# Reshaping a nanobody against an HD domain-containing protein

An arginine stood out on the target, an HD domain-containing protein from Clostridiaceae: it projected from a helix at the spot where the CDR loops of the starting nanobody converged. Nothing here was measured, and all structures and effects on binding came from computational prediction.

Target sequence: MNKESKLMLSALNFEEGHNRRSNHILKVYALAKTIADCEGLSEKEKLVLHASAILHDIGIKICKEKYGDASQELQRKEAPLLAREFLKNAGYEEKAIHRILYLIKMHHSYEKIDRMDFQILVEADLMINVFEEGYYEIGLDRMKEIIKTRTGKDLLHNFLKTKLIS

Starting nanobody: QVQLQESGGGLVQAGGSLRLSCAASAAIFRFYTMGWYRQAPGKERAAAAAADPEGDTYAADSVKGRFTISRDNAKNTVYLQMNSLKPEDTAVYYCAALSDWLGKTLYWGQGTQVTVSS

Predicted structure:
């Protein structure tokens, strides 16, 4: 079984059939993978991006259990610790782990986007969040500023025609 | 206009019980984790209990075993059953709706006072 499949199964097993969190993992993963392929990312970049997409919200469960809350600050504290364990057990190399943990920790800090792996993670996550929770925090103008890939812009345009009008 | 409506606060003697209610719009209730936060005099607002849309519940250590959160999906209402109340539970209690994905509280209620006398 390849590393990415081991990682996905580990994340889904950790969520113990929690419907919303399990579905969110799968949706963000699928969209991130799709955008990365259309944008021509290298296999090295895809390896980092796919793992980051699988694990980016892995801290929500433990934060709720420990604190009764899953704020961004709490997730930044807890998620990297847990994600490192999953990545090691799945056989990821330390250099990749370092980059993946950075993306997980910082995925809500859009001003920190530095490379295409981080950019695509944010695009996929933001669009899936809008599908699932609507348009409350970010706003359409802010989404247009954040989404930069051709594929992401095309997807956002499609959202405007069908999904983002309230 | 009002996204979250709280009720049920009041004055109670130590050892007593209260039940808080929070009604939400169907859209908020369906998508977000519903939670209760409290702010005691001179303290920061802190989480007390939460219930996600799947029905899983969580409680802060300080209230475990005494406070129980529940959801009534038919009425779009969450309840906080508070038993064995202590003077240190005196606080303004806020209903809140949280986006798990953004890691942020998006909506707050106006707050309801709970006062526990000795």
């Amino acid at each position: 079984m390849n590393k990415e499949s081991k990682l996905m199964l580990s994340a889904l097993n950790f969520e113990e059939g929690h419907n919303r969190r399990s579905n969110h993992i799968l949706k963000v993963y699928a969209l991130a993978k799709t955008i990365a392929d259309c944008e021509g990312l290298s296999e090295k970049e895809k390896l980092v991006l796919h793992a980051s997409a699988i694990l980016h919200d892995i801290g929500i469960k433990i934060c709720k259990e420990k604190y009764g809350d899953a704020s961004q600050e709490l997730q930044r504290k807890e998620a990297p610790l847990l994600a490192r364990e999953f990545l090691k057990n799945a056989g990821y190399e330390e250099k990749a782990i370092h980059r993946i943990l950075y993306l997980i920790k910082m995925h809500h800090s859009y001003e920190k986007i530095d490379r295409m792996d981080f950019q695509i993670l944010v695009e996929a996550d933001l669009m899936i969040n809008v599908f699932e929770e609507g348009y409350y925090e970010i706003g359409l103008d802010r989404m247009k500023e954040i989404i930069k890939t051709r594929t992401g812009k095309d997807l956002l345009h499609n959202f405007l025609k069908t999904k983002l009008i309230s | 206009q009002v996204q979250l409506q709280e009720s049920g606060g009041g004055l109670v003697q130590a050892g007593g019980s209260l039940r808080l209610s929070c009604a939400a719009s169907a859209a908020i209730f369906r998508f977000y984790t519903m939670g209760w936060y409290r702010q005691a005099p001179g303290k920061e607002r802190a989480a007390a209990a939460a219930a996600d849309p799947e029905g899983d519940t969580y409680a802060a250590d300080s209230v475990k075993g005494r406070f129980t959160i529940s959801r009534d999906n038919a009425k779009n209402t969450v309840y906080l059953q508070m038993n064995s109340l202590k003077p240190e539970d005196t606080a303004v209690y806020y209903c809140a709706a949280l986006s798990d994905w953004l890691g942020k509280t998006l909506y707050w209620g106006q707050g309801t006072q709970v006062t526990v006398s000795s």

Numbering runs sequentially along each chain, not by an antibody scheme. The arginine, target R20, formed a salt bridge with binder D100, as did target K64. Binder W101 lay between this basic patch and the target's acidic E132 and E133. Each round tested substitutions on the current lead, the best design up to that point.

## Round 1: W101->H

Relative to the starting design, W101->H seemed to leave predicted complex formation about the same. This CDR3 tryptophan had spread across the site and hydrogen-bonded to target E132. The smaller histidine gave up target R20, N129, E132 and E133, but kept the backbone bond to H108 and added a hydrogen bond to D57. New polar contacts may have offset the lost packing. W101 was retained.

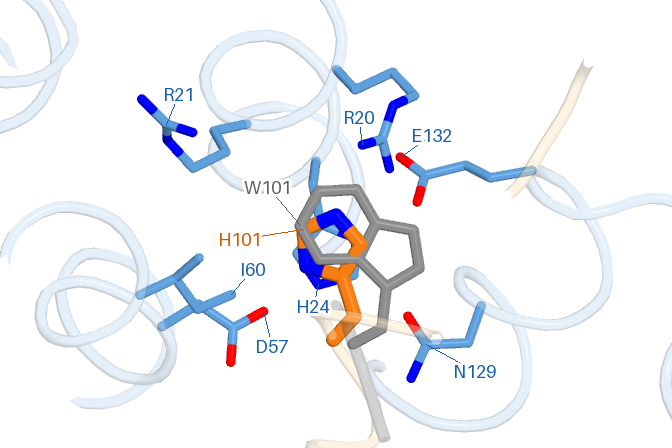
W101->H among target R20, H24, D57 and E132, with the old side chain gray, the new one orange and target residues blue. Each close-up shows one of several predicted models, with close polar atoms joined by dashes; the description keeps to bonds found in a majority of the models.

## Round 2: D52->E/G103->A

The D52->E/G103->A variant won on predicted affinity and became the current lead. In CDR2, the longer glutamate kept the bonds to target H18 and R21 and added a salt bridge to target K64. In CDR3, alanine traded glycine's backbone hydrogen bond to target Q72 for packing against S71 and Q72. Nearby hydrogen bonds also shifted, and this round could not apportion the gain between the substitutions.

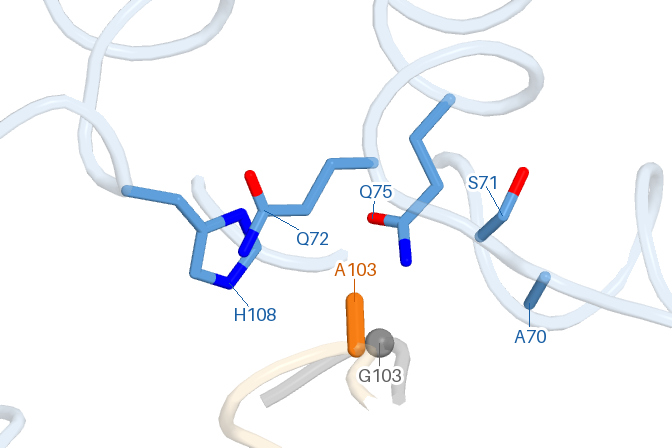
G103->A beside target S71, Q72 and Q75.

## Round 3: F31->L

Computationally, the binder carrying F31->L bound more favorably than the current lead, and replaced it. Both side chains at this CDR1 position rested against target E133, so the local contact did not explain the gain. Elsewhere, binder D61 gained a backbone hydrogen bond to target K66, and binder K104 packed against target E137. The smaller leucine may have let the nanobody settle differently.

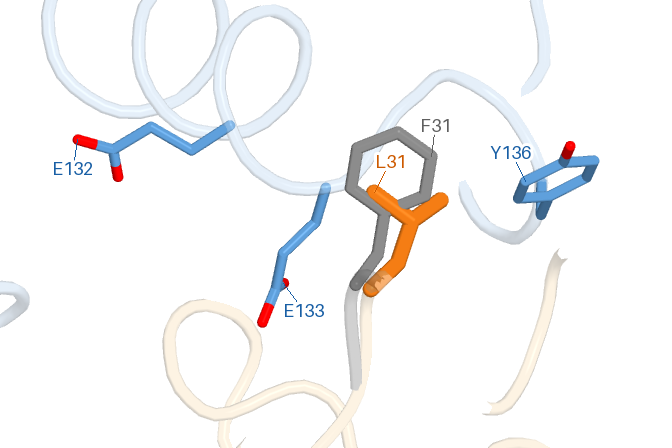
F31->L near target E132, E133 and Y136.

## Round 4: S99->R

According to the structural model, S99->R sharply decreased binding, and it was discarded. The CDR3 serine had hydrogen-bonded to target E133. Arginine might look like a natural partner for that glutamate, yet the variant could not be placed reliably on the target. The position may need a short hydroxyl more than an opposite charge.

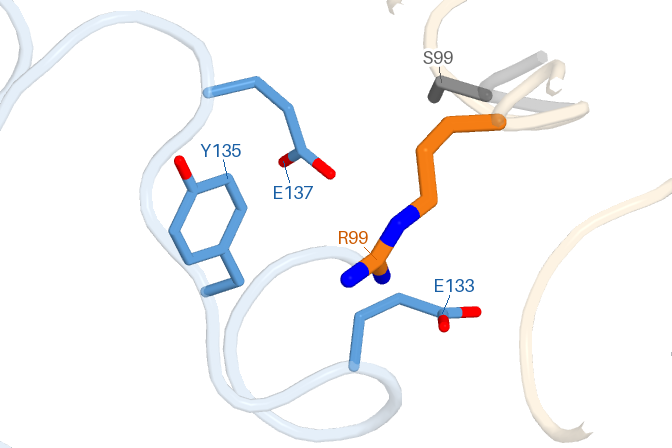
S99->R near target E133, Y135 and E137.

## Round 5: Y58->T

Relative to the current lead, Y58->T was predicted to disfavor complex formation and was dropped. The CDR2 tyrosine had hydrogen-bonded to target R21 and lain against K64 and E65, whereas threonine reached only K64. Binder Y37 also lost its packing on target D69. Threonine kept a hydroxyl, but apparently lacked the ring's reach and surface.

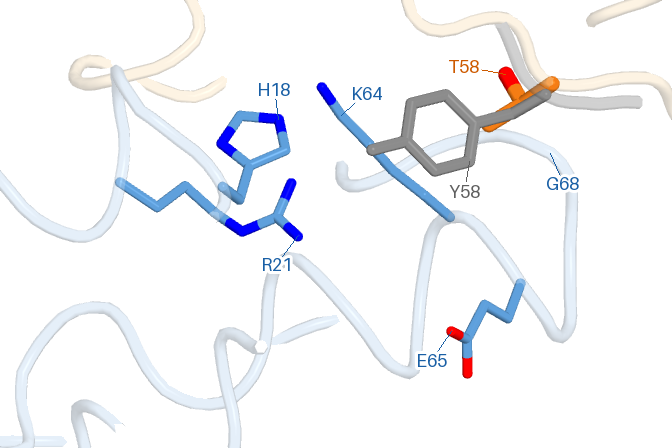
Y58->T beside target R21, K64 and E65.

## Round 6: A27->L/S99->Q

Against the current lead, the A27->L/S99->Q variant lost heavily on predicted affinity and was set aside. In CDR1, A27 had only grazed target Y136, and leucine found no stable partner. Glutamine at 99 touched target E133 without making serine's hydrogen bond. That loss was a plausible cause, though the paired substitution could have contributed.

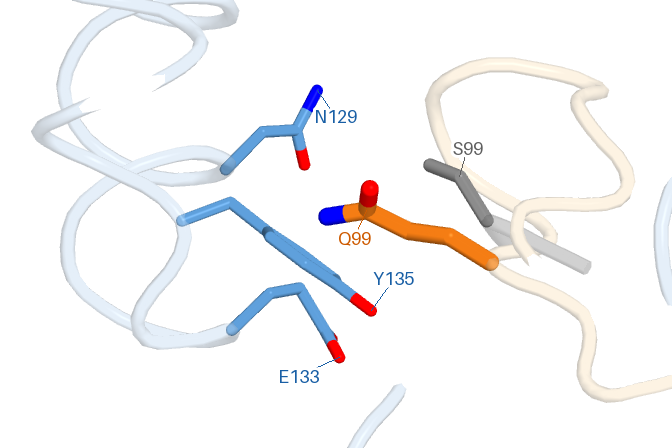
S99->Q near target N129, E133 and Y135.

## Round 7: A50->H

Computationally, the binder carrying A50->H bound comparably to the current lead, which stayed in place. The CDR2 alanine had scarcely reached target G68, while the larger histidine packed against D69. However, binder K104 lost its salt bridge and packing with target E137, and binder D61 its backbone bond to target K66, perhaps cancelling any benefit.

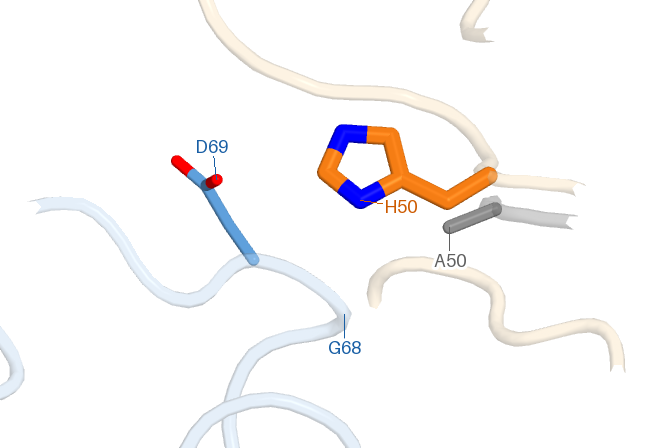
A50->H beside target G68 and D69.

## Round 8: D56->E/L102->F

According to the model, D56->E/L102->F greatly decreased binding, and neither substitution was kept. Lengthening the CDR2 acid removed its hydrogen bond to target H18. In CDR3, phenylalanine lay against target N129, E133 and Y136, abandoning leucine's contact with I138 and backbone bond to Q72. Binder Y32 lost contacts with target E133 and Y136, so the new ring may have displaced it, although either substitution could have been responsible for the decline.

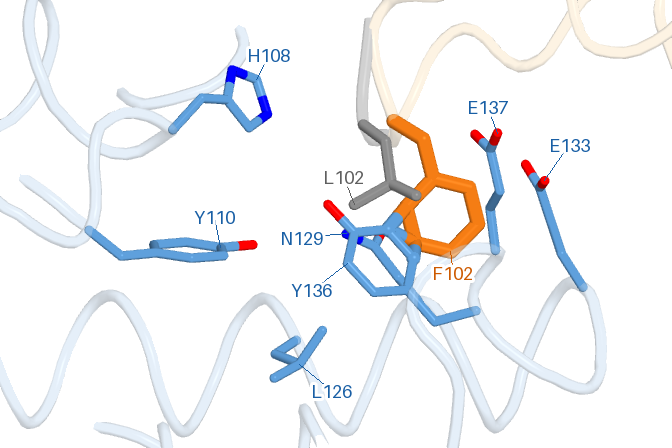
L102->F among target N129, E133 and Y136.

## Round 9: D100->N

Relative to the current lead, D100->N strongly disfavored complex formation in the prediction and was rejected. The CDR3 aspartate had formed salt bridges with target R20 and K64. Its neutral counterpart managed only a hydrogen bond to K64 and the existing backbone bond to target E133. Attraction to the basic patch apparently mattered more than relieving the like-charge repulsion from E133.

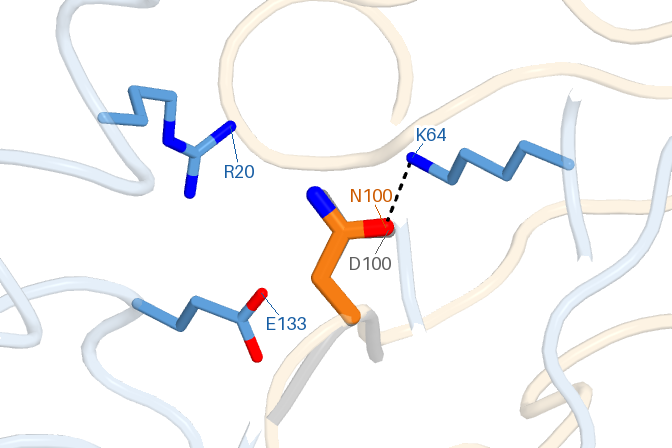
D100->N near target R20, K64 and E133.

## Round 10: W101->R

The W101->R variant roughly tied with the current lead on predicted affinity and was not adopted. Arginine gave up packing against target R20, R21 and I60, but formed salt bridges with D57 and E132 and preserved the backbone bond to H108. As with histidine, this partly acidic pocket seemed to accept polar bonds in exchange for aromatic surface.

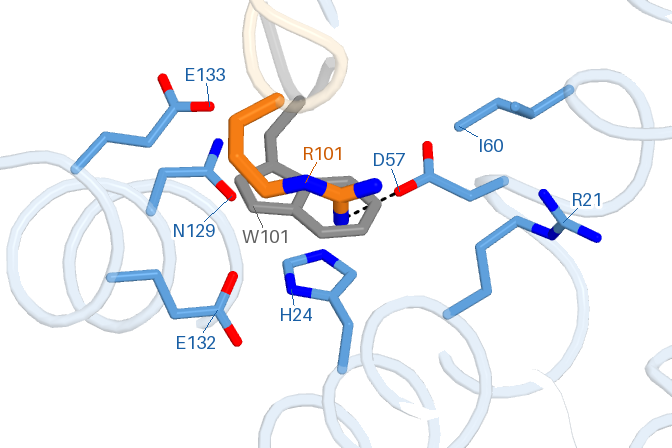
W101->R among target H24, D57, N129 and E132.

## Round 11: L106->Y

Computationally, the binder carrying L106->Y bound less favorably than the current lead, so leucine stayed. Both CDR3 side chains touched target E137, but with tyrosine present, binder K104 lost its packing and salt bridge to that glutamate. The bulkier ring may have disturbed its neighbor's charge pairing.

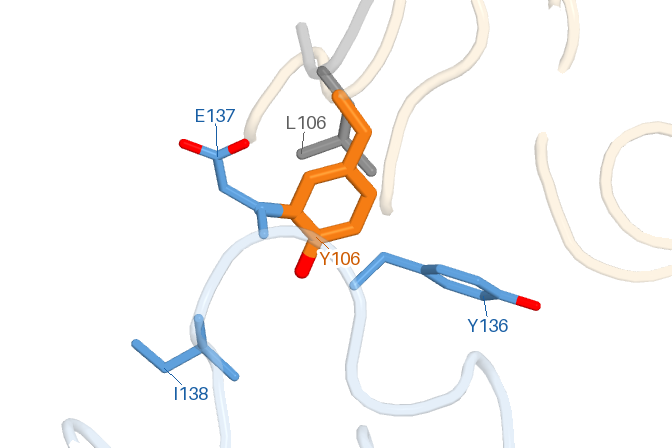
L106->Y beside target Y136, E137 and I138.

## Round 12: Y32->G/S99->E

According to the model, Y32->G/S99->E decreased binding severely, and the pair was discarded. In CDR1, Y32 had hydrogen-bonded to the backbone of target E133 and covered E133 and Y136. No dependable arrangement emerged for the variant. Glycine removed the ring, while glutamate at 99 would be expected to repel target E133, and either might have sufficed.

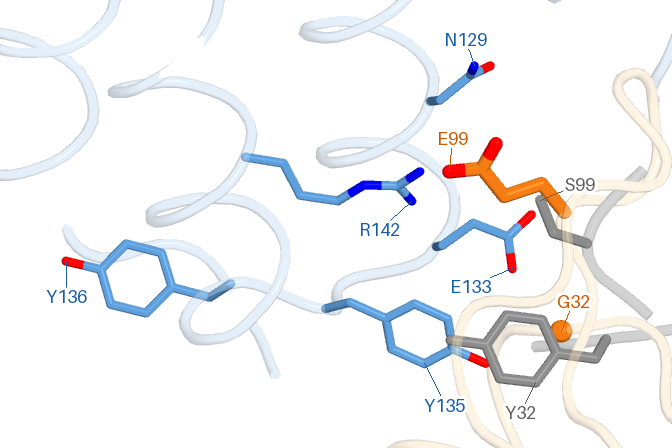
Y32->G/S99->E near target E133, Y135 and Y136.

## Round 13: D100->E

Relative to the current lead, D100->E was predicted to favor complex formation and was carried forward. Glutamate kept the salt bridge to target K64 and the backbone bond to E133, lost the bridge to R20, and packed against I60. Binder Y58 gained contact with target G68, while binder Y37 and D56 lost hydrogen bonds. The extra methylene plausibly added nonpolar contact while preserving the useful charge.

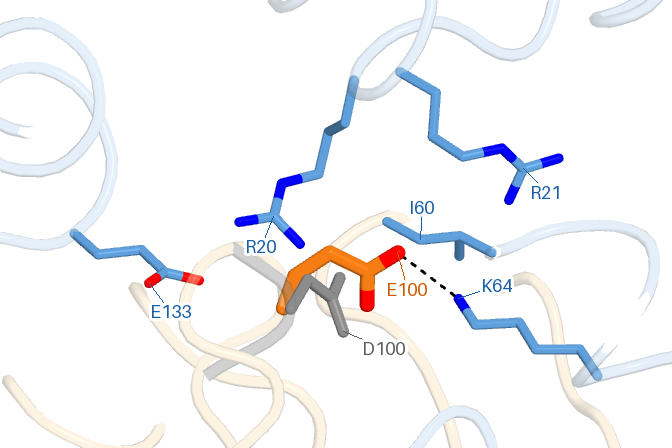
D100->E among target R20, I60, K64 and E133.

## Round 14: Y58->T/S99->A

Against the current lead, the Y58->T/S99->A variant lost by a wide margin on predicted affinity and was dropped. It removed the ring lying on target K64 and G68 and the hydroxyl bonded to target E133, and its placement was too uncertain to interpret. Y58->T had already been unfavorable alone, so alanine's share remained unclear.

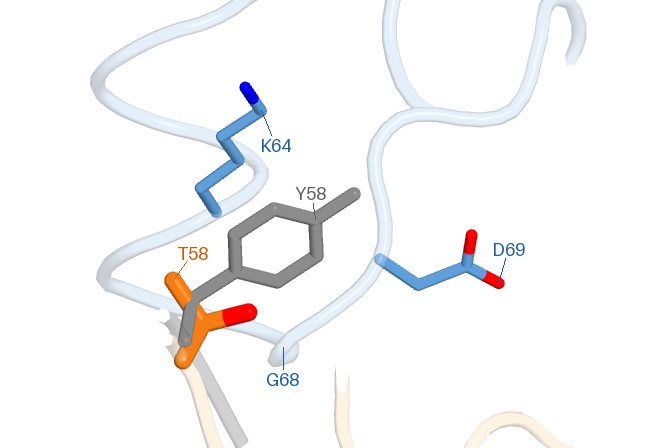
Y58->T near target K64, G68 and D69, with the variant laid onto the earlier design's pose.

## Round 15: A27->I/L98->Y

Computationally, the binder carrying A27->I/L98->Y bound far less favorably than the current lead and was not kept. Isoleucine made no lasting target contact. In CDR3, L98 had only brushed target E133, while tyrosine hydrogen-bonded to the backbone of A70. Other hydrogen bonds appeared too, but binder Y32 lost its packing on target E133 and Y136, as did binder E100 on target I60. Those losses may have outweighed the new bonds.

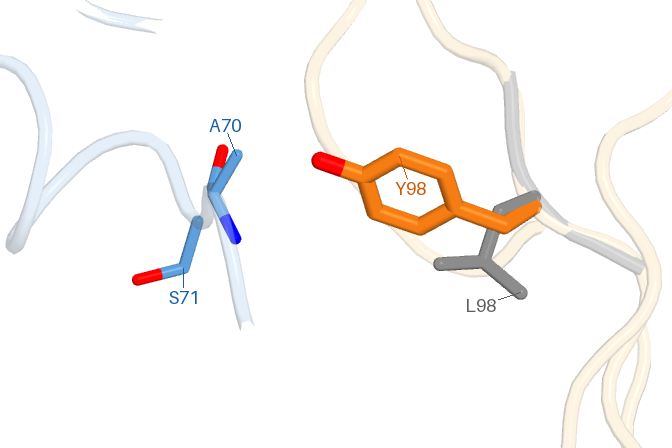
L98->Y beside target A70 and S71.

## Round 16: E52->D

According to the model, E52->D greatly decreased binding, so glutamate remained. Aspartate still hydrogen-bonded to target H18 but lost the salt bridges to R21 and K64. This reversal isolated part of round 2. Aspartate had reached those partners in earlier designs, so the need for the longer acid probably depended on the surrounding substitutions.

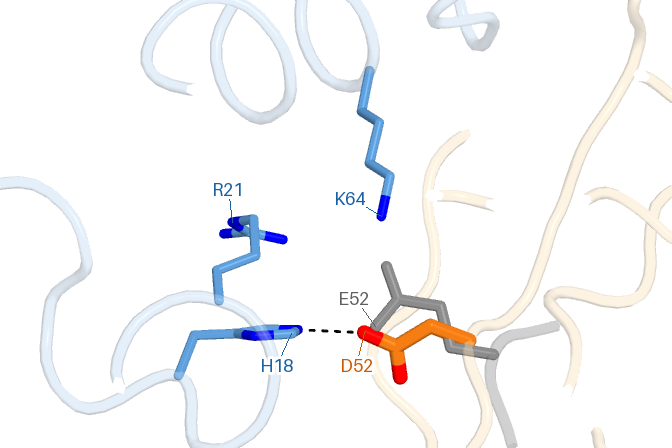
E52->D near target H18, R21 and K64.

## The final design

The best design carried F31->L/D52->E/D100->E/G103->A. It was predicted to bind far better than the starting nanobody, with a confidently modelled interface.

Final sequence: QVQLQESGGGLVQAGGSLRLSCAASAAIFRLYTMGWYRQAPGKERAAAAAAEPEGDTYAADSVKGRFTISRDNAKNTVYLQMNSLKPEDTAVYYCAALSEWLAKTLYWGQGTQVTVSS

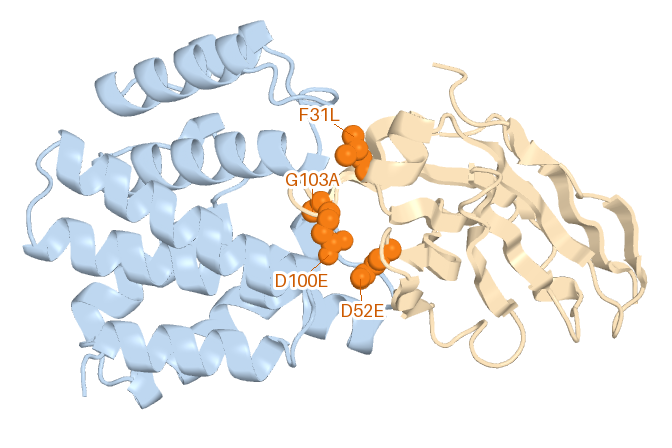
The whole final complex, with the target pale blue, the binder pale orange and side chains that differ from the start as orange spheres.

## What this target wants from a binder

The predictions favored glutamates at binder positions 52 and 100, both paired with target K64, the first also reaching R21 and the second I60. On the acidic side, they favored binder S99 hydrogen-bonded to target E133, with binder L31 and Y32 packed alongside. Binder Y58 was preferred over threonine, and L106 over tyrosine, possibly because leucine preserved the salt bridge from binder K104 to target E137. Binder position 101 was central but tolerant, accepting tryptophan, histidine or arginine. A103 was never tested alone.

The predictions argued against neutralizing position 100, shortening E52 or replacing S99, although only arginine was tried there in isolation. Bulkier residues at 27, 56, 98 and 102 appeared only in strongly disfavored pairs, where added contacts came with the loss of those made by binder Y32.